Engineer: The target is the serine/threonine-protein kinase RsbW from Cytophagales: MKQKIQLSCQTSALAELRRFLEQQLESTSLSERDRHQVTLAVEEVCANLIIHSHKCNGRDHIFLSMNDLPDRIIFEIEDQGEAFNLLQYETPDIQRVISEKRKGGLGIILVRKIMDEIQFESHQGTNTCRLIKFFQS

The starting minibinder is: MDEEDRYYLERLRVLKQLFDDEEIVYRIFAIMHADDEEEIRRIARFLKRISPEGLKYFKKYVRERNR

This is the structural model for those sequences.
């Protein structure tokens, strides 16, 4: 079953996103542990887009879709504009991120620890970040 | 417990699943959530109730940031 939400690019949208994910993930095959983990991963991607790509411009929007399949769940986060591919950079060392006391690089570390696959597409100004979590049998 | 406390607890639980070192867990939590003085006070009150050890690591981080 596929579920969708549109978010304005403002920081209050992250609370809206959390409520949406909490509500929608309870009916999926994800364990409670995995539901909380993927929520964090999706939040990190969305926060990065809202804050860094869109500069908290509330006129811009991002779109999240969630597709609950028999063996996996797929999240697609779509936006418009200049592409930011989080995969094009090396994953920084966690100790280095902690010593520098900043959020930069922390998000990609968390997303890579949580998600099984990460894909990025950019076509004619439309950008899609795809996060995939396989169910454990 | 209120919704904010539940959110913090869920976030800490996730971080403990991802990282083995408890000091690393609370430092990451602080980096993610301790944006300003108001949030710092809220987190300190929260940690005082649920994890004195976590409060210790959090205060260490805040002191290091202010140097």
């Amino acid at each position: 079953m596929k579920q969708k939400i549109q978010l304005s690019c403002q920081t209050s949208a992250l609370a809206e996103l959390r409520r949406f994910l909490e509500q929608q993930l309870e009916s999926t095959s994800l364990s409670e542990r995995d539901r909380h983990q993927v929520t964090l991963a999706v939040e990190e991607v969305c926060a990065n887009l809202i804050i860094h790509s869109h500069k908290c411009n509330g006129r811009d929007h991002i779109f999240l879709s969630m597709n609950d399949l028999p063996d996996r769940i797929i999240f697609e986060i779509e936006d418009q504009g200049e592409a930011f591919n989080l995969l094009q950079y090396e994953t920084p060392d966690i100790q280095r991120v902690i010593s520098e006391k900043r959020k930069g690089g922390l998000g990609i570390i968390l997303v890579r620890k949580i998600m099984d696959e990460i894909q990025f597409e950019s076509h004619q100004g439309t950008n899609t970040c795809r996060l995939i979590k396989f169910f454990q049998s | 417990m209120d919704e904010e406390d539940r959110y913090y607890l869920e976030r800490l639980r996730v971080l403990k699943q991802l990282f083995d070192d408890e000091e690393i867990v609370y430092r990451i939590f602080a980096i993610m959530h301790a944006d300003d003085e108001e949030e710092i006070r809220r987190i300190a009150r929260f940690l005082k109730r649920i994890s004195p050890e976590g409060l210790k690591y959090f205060k260490k981080y805040v002191r290091e940031r202010n140097r």

Where do they meet?

Analyst: The binder's first helix lies against target His36, Gln37 and Leu40, while the following loop and second helix meet target Ile94, Ile98, Leu106 and Leu110. All structures and binding effects here are computed, with no experimental test.

Engineer: What happens with binder Arg11 to Tyr, Phe19 to Leu and Ile28 to Phe?

Analyst: The variant is predicted to be harmless but no better, so the start remains the baseline. Binder position 11 loses its salt bridge to target Glu43, and positions 19 and 28 lose target Leu110 and Ile98, respectively. New packing elsewhere on the second helix may compensate.

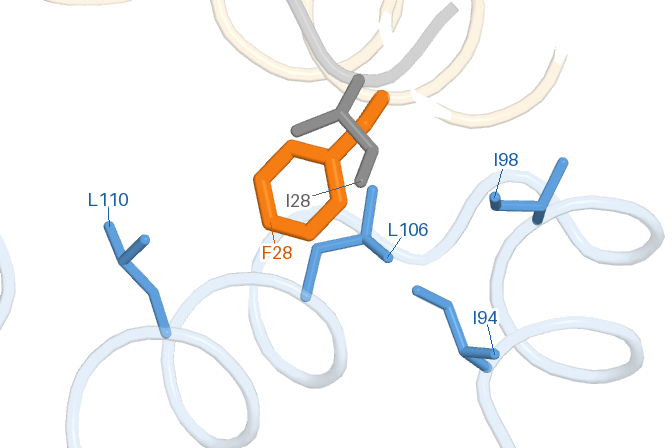
Ile28 to Phe, old side chain gray and new orange, with target Ile94, Ile98, Leu106 and Leu110 in blue. The close-ups each come from a single predicted structure, whose polar contacts are dashed; the text goes by what most predictions agree on, which may be fewer bonds.

Engineer: And binder Leu15 to Ser, Ile24 to Phe and Ile28 to Leu?

Analyst: These are predicted to be very harmful, leaving no reliable binding arrangement. Both isoleucines touch target Ile98 in the baseline, so reshaping them may spoil the fit, though no mutation is isolated.

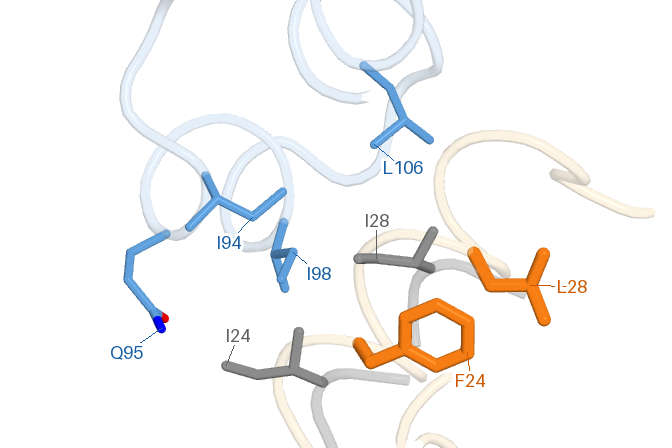
Ile28 to Leu and Ile24 to Phe, overlaid on the baseline pose by target Ile94, Ile98 and Leu106.

Engineer: Binder Val14 to Ile and Gln17 to Thr, in the first helix?

Analyst: The pair is predicted to be harmful. Ile14 keeps valine's partners, and Thr17 still hydrogen-bonds to target Gln37 but loses target Arg33, perhaps through shorter reach. Binder Glu10 and Phe19 also lose some packing.

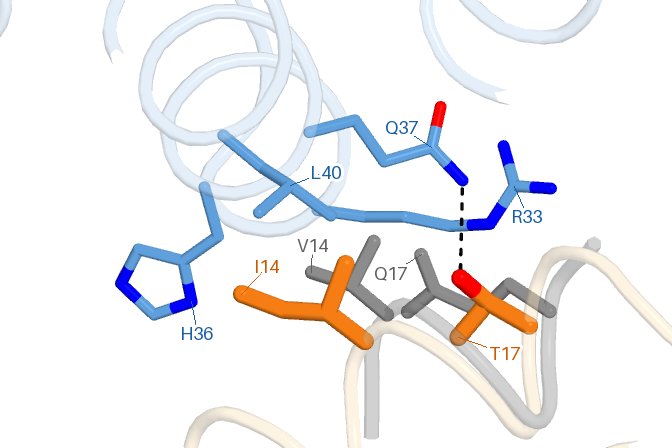
Val14 to Ile and Gln17 to Thr, with target Arg33, His36, Gln37 and Leu40.

Engineer: What about binder Arg11 to Ser and Tyr61 to Trp?

Analyst: Harmful, the prediction says. Arg11 meets target Leu40 and Glu43, and Tyr61, in the fourth helix, rests against target Lys101. Neither replacement holds a lasting contact, so either loss could matter.

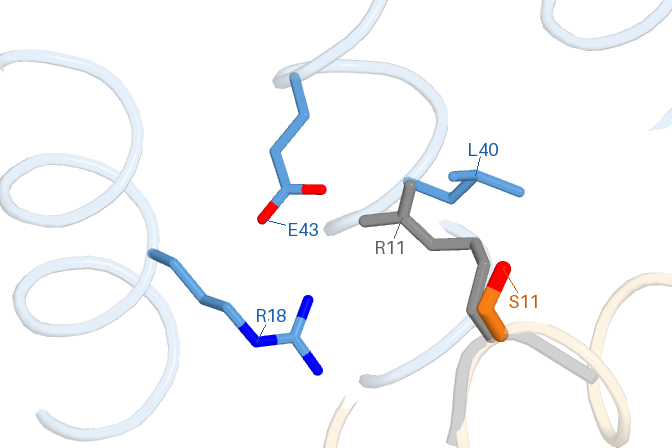
Arg11 to Ser, with target Arg18, Leu40 and Glu43.

Engineer: Binder Tyr7 to Ile, Leu18 to Pro and Ile31 to Ser?

Analyst: Together they are predicted to be very harmful, and the binder's placement becomes uncertain. Proline may disrupt the first helix where Leu18 meets target Lys113 and Ile114, while serine removes nonpolar bulk facing target Ile98 and Leu106.

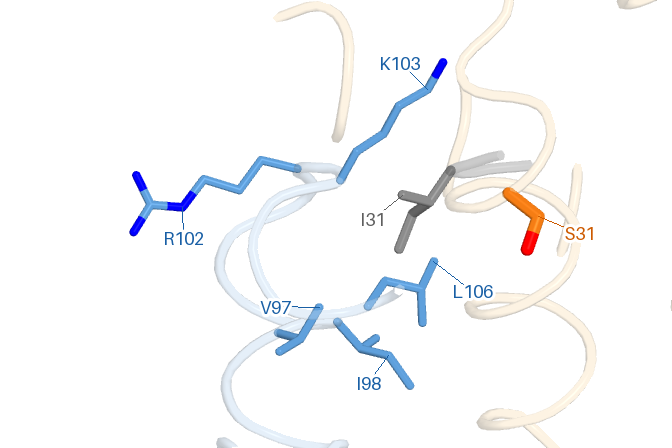
Ile31 to Ser, overlaid on the baseline pose near target Ile98, Lys103 and Leu106.

Engineer: How do binder Arg13 to Pro, Gln17 to Asn and Phe19 to Met fare?

Analyst: They are predicted to be severely harmful, with no dependable complex. Arg13 hardly reaches the target, but proline there could break the helix. Altering the contacts of Gln17 and Phe19 may contribute.

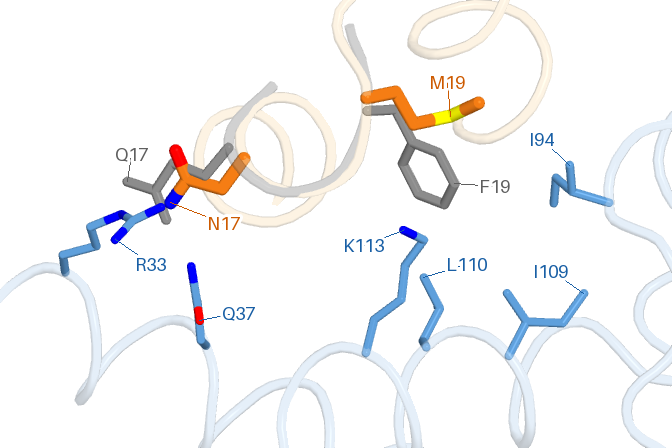
Phe19 to Met and Gln17 to Asn, overlaid on the baseline pose by target Arg33, Gln37, Ile94 and Leu110.

Engineer: Binder Val14 to Arg with Arg27 to Met?

Analyst: This variant is predicted to be very harmful and cannot be placed reliably. Val14 nestles against target His36, Gln37 and Leu40, where a long, charged residue probably fits poorly. Replacing Arg27 beside target Ile98 could also matter.

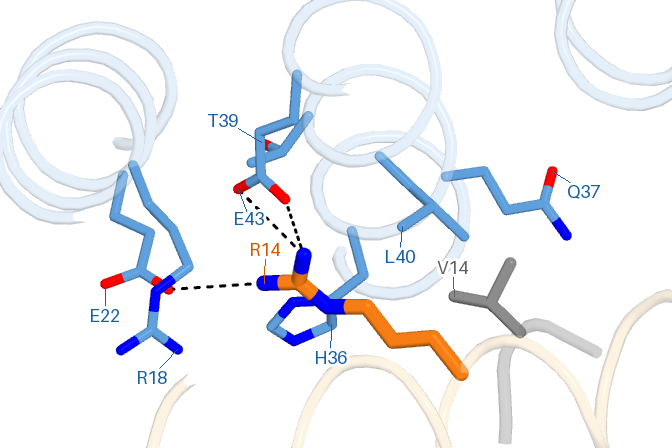
Val14 to Arg, with target His36, Gln37 and Leu40.

Engineer: And binder Phe19 to Gly alone?

Analyst: It is predicted to be very harmful, yielding no trustworthy pose. Glycine removes the ring lying against target Ile94, Leu110 and Lys113 and may loosen the loop. Since the earlier leucine variant holds up, nonpolar bulk seems to be the need.

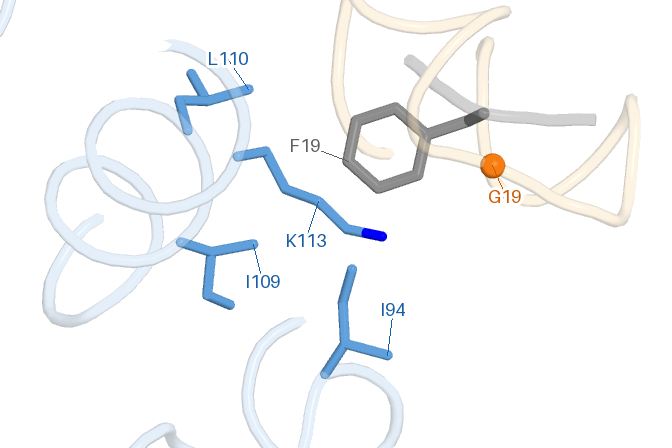
Phe19 to Gly, with target Ile94, Ile109, Leu110 and Lys113.

Engineer: What does binder Ile31 to Leu do?

Analyst: It is predicted to be helpful and becomes the baseline. This second-helix residue keeps target Lys103 and Leu106 while trading Ile98 for Lys101. Binder Phe19, Met32 and Tyr61 gain packing against target Ile109, Leu106 and Ile98, respectively. Moving the side chain's branch outward may let the surfaces settle together.

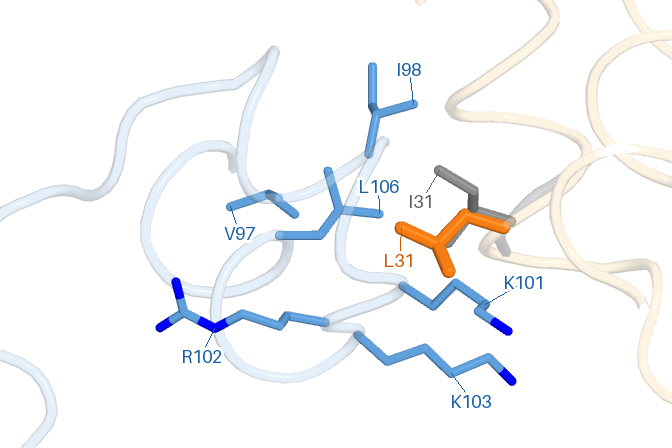
Ile31 to Leu, with target Ile98, Lys101, Lys103 and Leu106.

Engineer: From there, binder Leu18 to Glu, Phe19 to Tyr and Ile24 to Met?

Analyst: That combination is predicted to be very harmful, with no clear docking. It brings a charge toward target Ile114 and a hydroxyl toward the patch around target Leu110, and burying either may be costly.

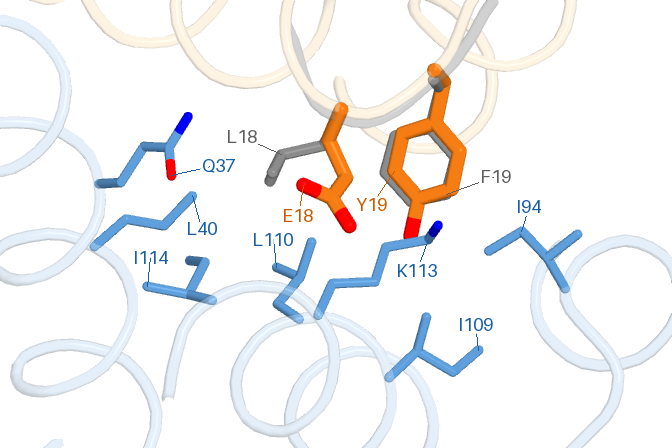
Phe19 to Tyr and Leu18 to Glu, overlaid on the baseline pose near target Ile94, Leu110, Lys113 and Ile114.

Engineer: Binder Ile28 to Trp?

Analyst: This mutation is predicted to be severely harmful, leaving the pose unresolved. Ile28 fits among target Ile94, Ile98 and Leu106. Phenylalanine is tolerated there in an earlier combination, but tryptophan's double ring is probably too large.

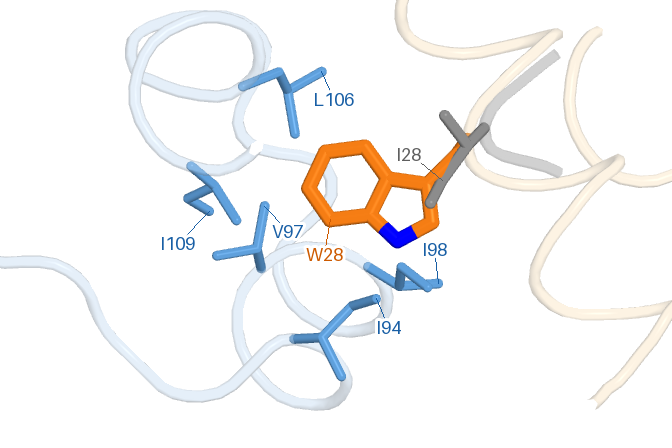
Ile28 to Trp, with target Ile94, Ile98 and Leu106.

Engineer: What about binder Glu10 to Ile, Arg11 to Asp and Ile24 to Thr?

Analyst: They are predicted to be helpful, and all join the baseline. Ile10 still lies against target His36, without glutamate's hydrogen bond. Asp11 gives up target Leu40 and the Glu43 bridge to pair with target Arg18, despite Glu43's like charge nearby. Thr24 turns a glancing contact into a hydrogen bond with target Gln95. Binder Arg6 and Tyr7 also engage target Glu22, though binder Leu18 loses a backbone hydrogen bond. Better polar pairing may explain the shared gain.

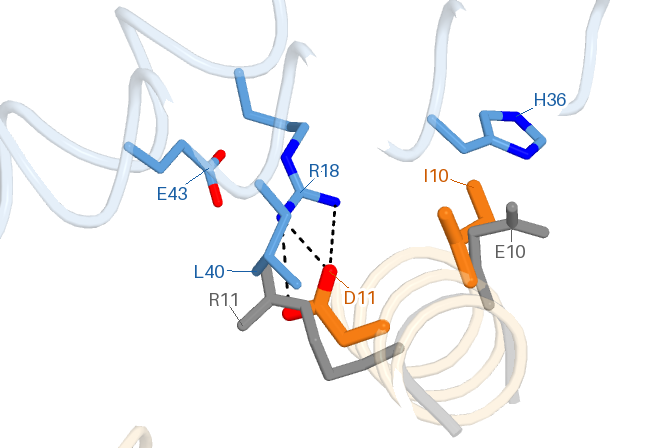
Arg11 to Asp and Glu10 to Ile, with target Arg18, His36, Leu40 and Glu43.

Engineer: Binder Arg27 to Gln and Met32 to Leu?

Analyst: The pair is predicted to be helpful and is carried forward. Gln27 keeps target Ile98. Leu32 retains target Leu106 and adds Glu44, losing a backbone hydrogen bond to target Lys103. Binder Thr24 and Leu31 now reach target Ile98, and Leu31 swaps target Lys103 for Arg102, suggesting a snugger second helix.

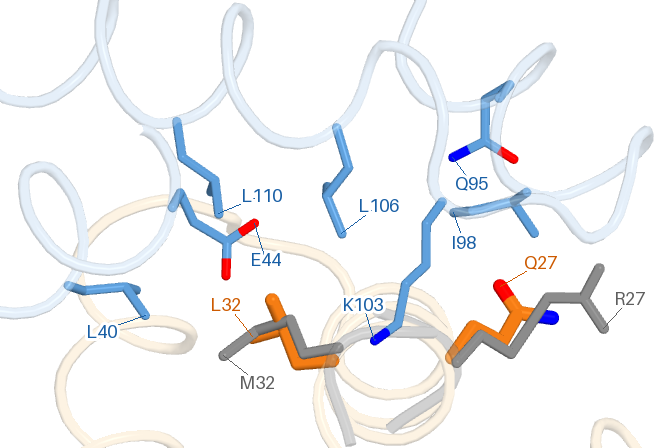
Met32 to Leu and Arg27 to Gln, with target Glu44, Ile98, Lys103 and Leu106.

Engineer: And binder Arg13 to Asp with Leu32 to Arg?

Analyst: They are predicted to be very harmful, despite new salt bridges to target Arg33 and Glu44, respectively. Binder Asp11 loses target Arg18 and binder Thr24 loses target Ile98, but the contacts do not fully explain so large a drop.

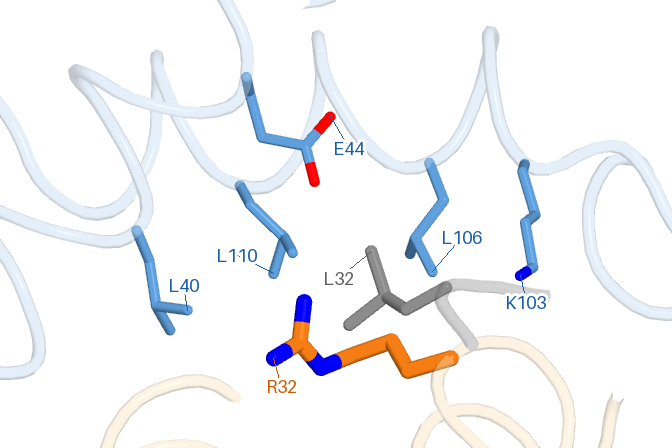
Leu32 to Arg, with target Leu40, Glu44 and Leu106.

Engineer: Binder Leu32 to Arg with Arg67 to Gln?

Analyst: This is predicted to be harmless, without gain, so the baseline stays. Arg32 trades target Leu106 for Leu40 and bridges to target Glu44, perhaps offsetting binder Asp11's lost bridge. Binder position 67 has no steady contact either way.

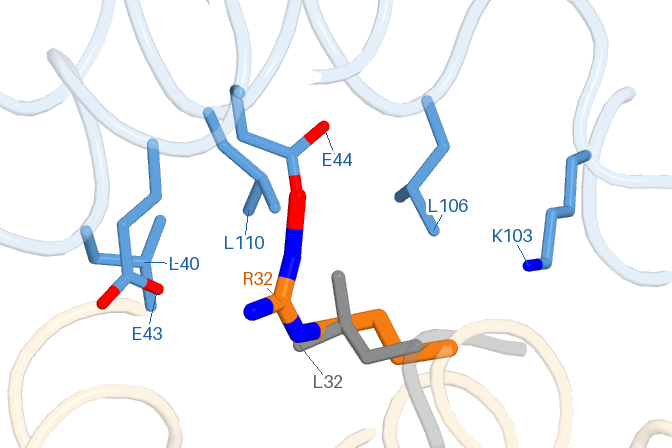
Leu32 to Arg, with target Leu40, Glu43, Glu44 and Leu106.

Engineer: Binder Leu32 to Arg with Ile50 to Arg?

Analyst: The variant is predicted to be very harmful, with no credible placement. Ile50, in the third helix, has no lasting target contact. Since Arg32 can be tolerated, a charge at position 50 may disturb the binder's own fold.

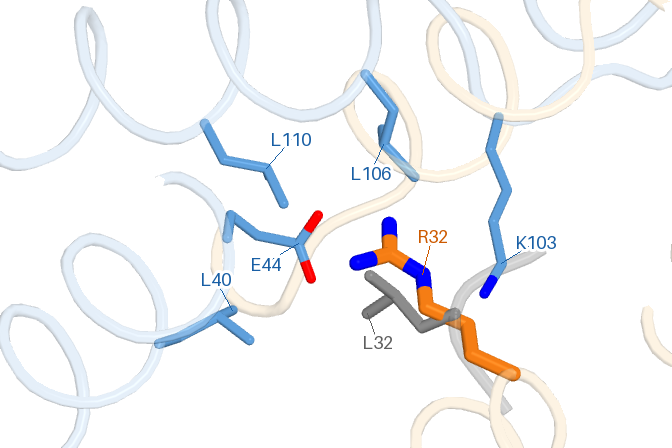
Leu32 to Arg, overlaid on the baseline pose near target Leu40, Glu44 and Leu106.

Engineer: Which design is best overall?

Analyst: The one carrying Ile10, Asp11, Thr24, Gln27, Leu31 and Leu32, predicted to be far better than the start: MDEEDRYYLIDLRVLKQLFDDEETVYQIFALLHADDEEEIRRIARFLKRISPEGLKYFKKYVRERNR

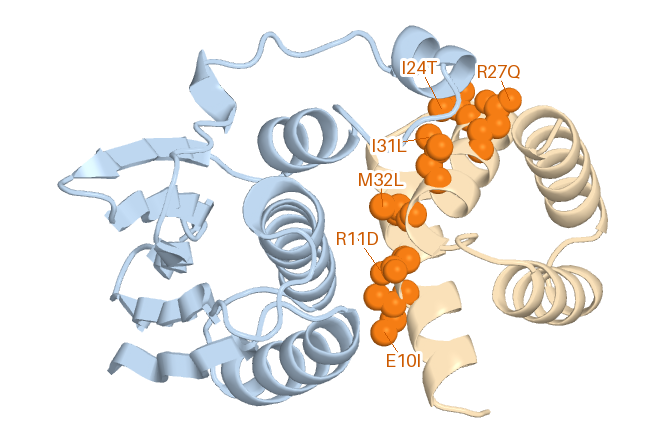
The final complex, target pale blue and binder pale orange, with changed side chains as orange spheres.

Engineer: What does this target want from a binder?

Analyst: The predictions favor a fitted nonpolar center: compact binder Val14 against target Leu40, binder Leu18 and Phe19 by target Ile114 and Leu110, and medium-sized binder Ile28, Leu31 and Leu32 around target Leu106. Around it they favor polar partners, with binder Arg6, Asp11, Gln17, Thr24 and Asp35 meeting target Glu22, Arg18, Gln37, Gln95 and Lys103, respectively.

They disfavor glycine at binder position 19 and tryptophan at 28. Less certainly, because those mutations come in combinations, they argue against first-helix prolines and charges at binder positions 14, 18 and 50.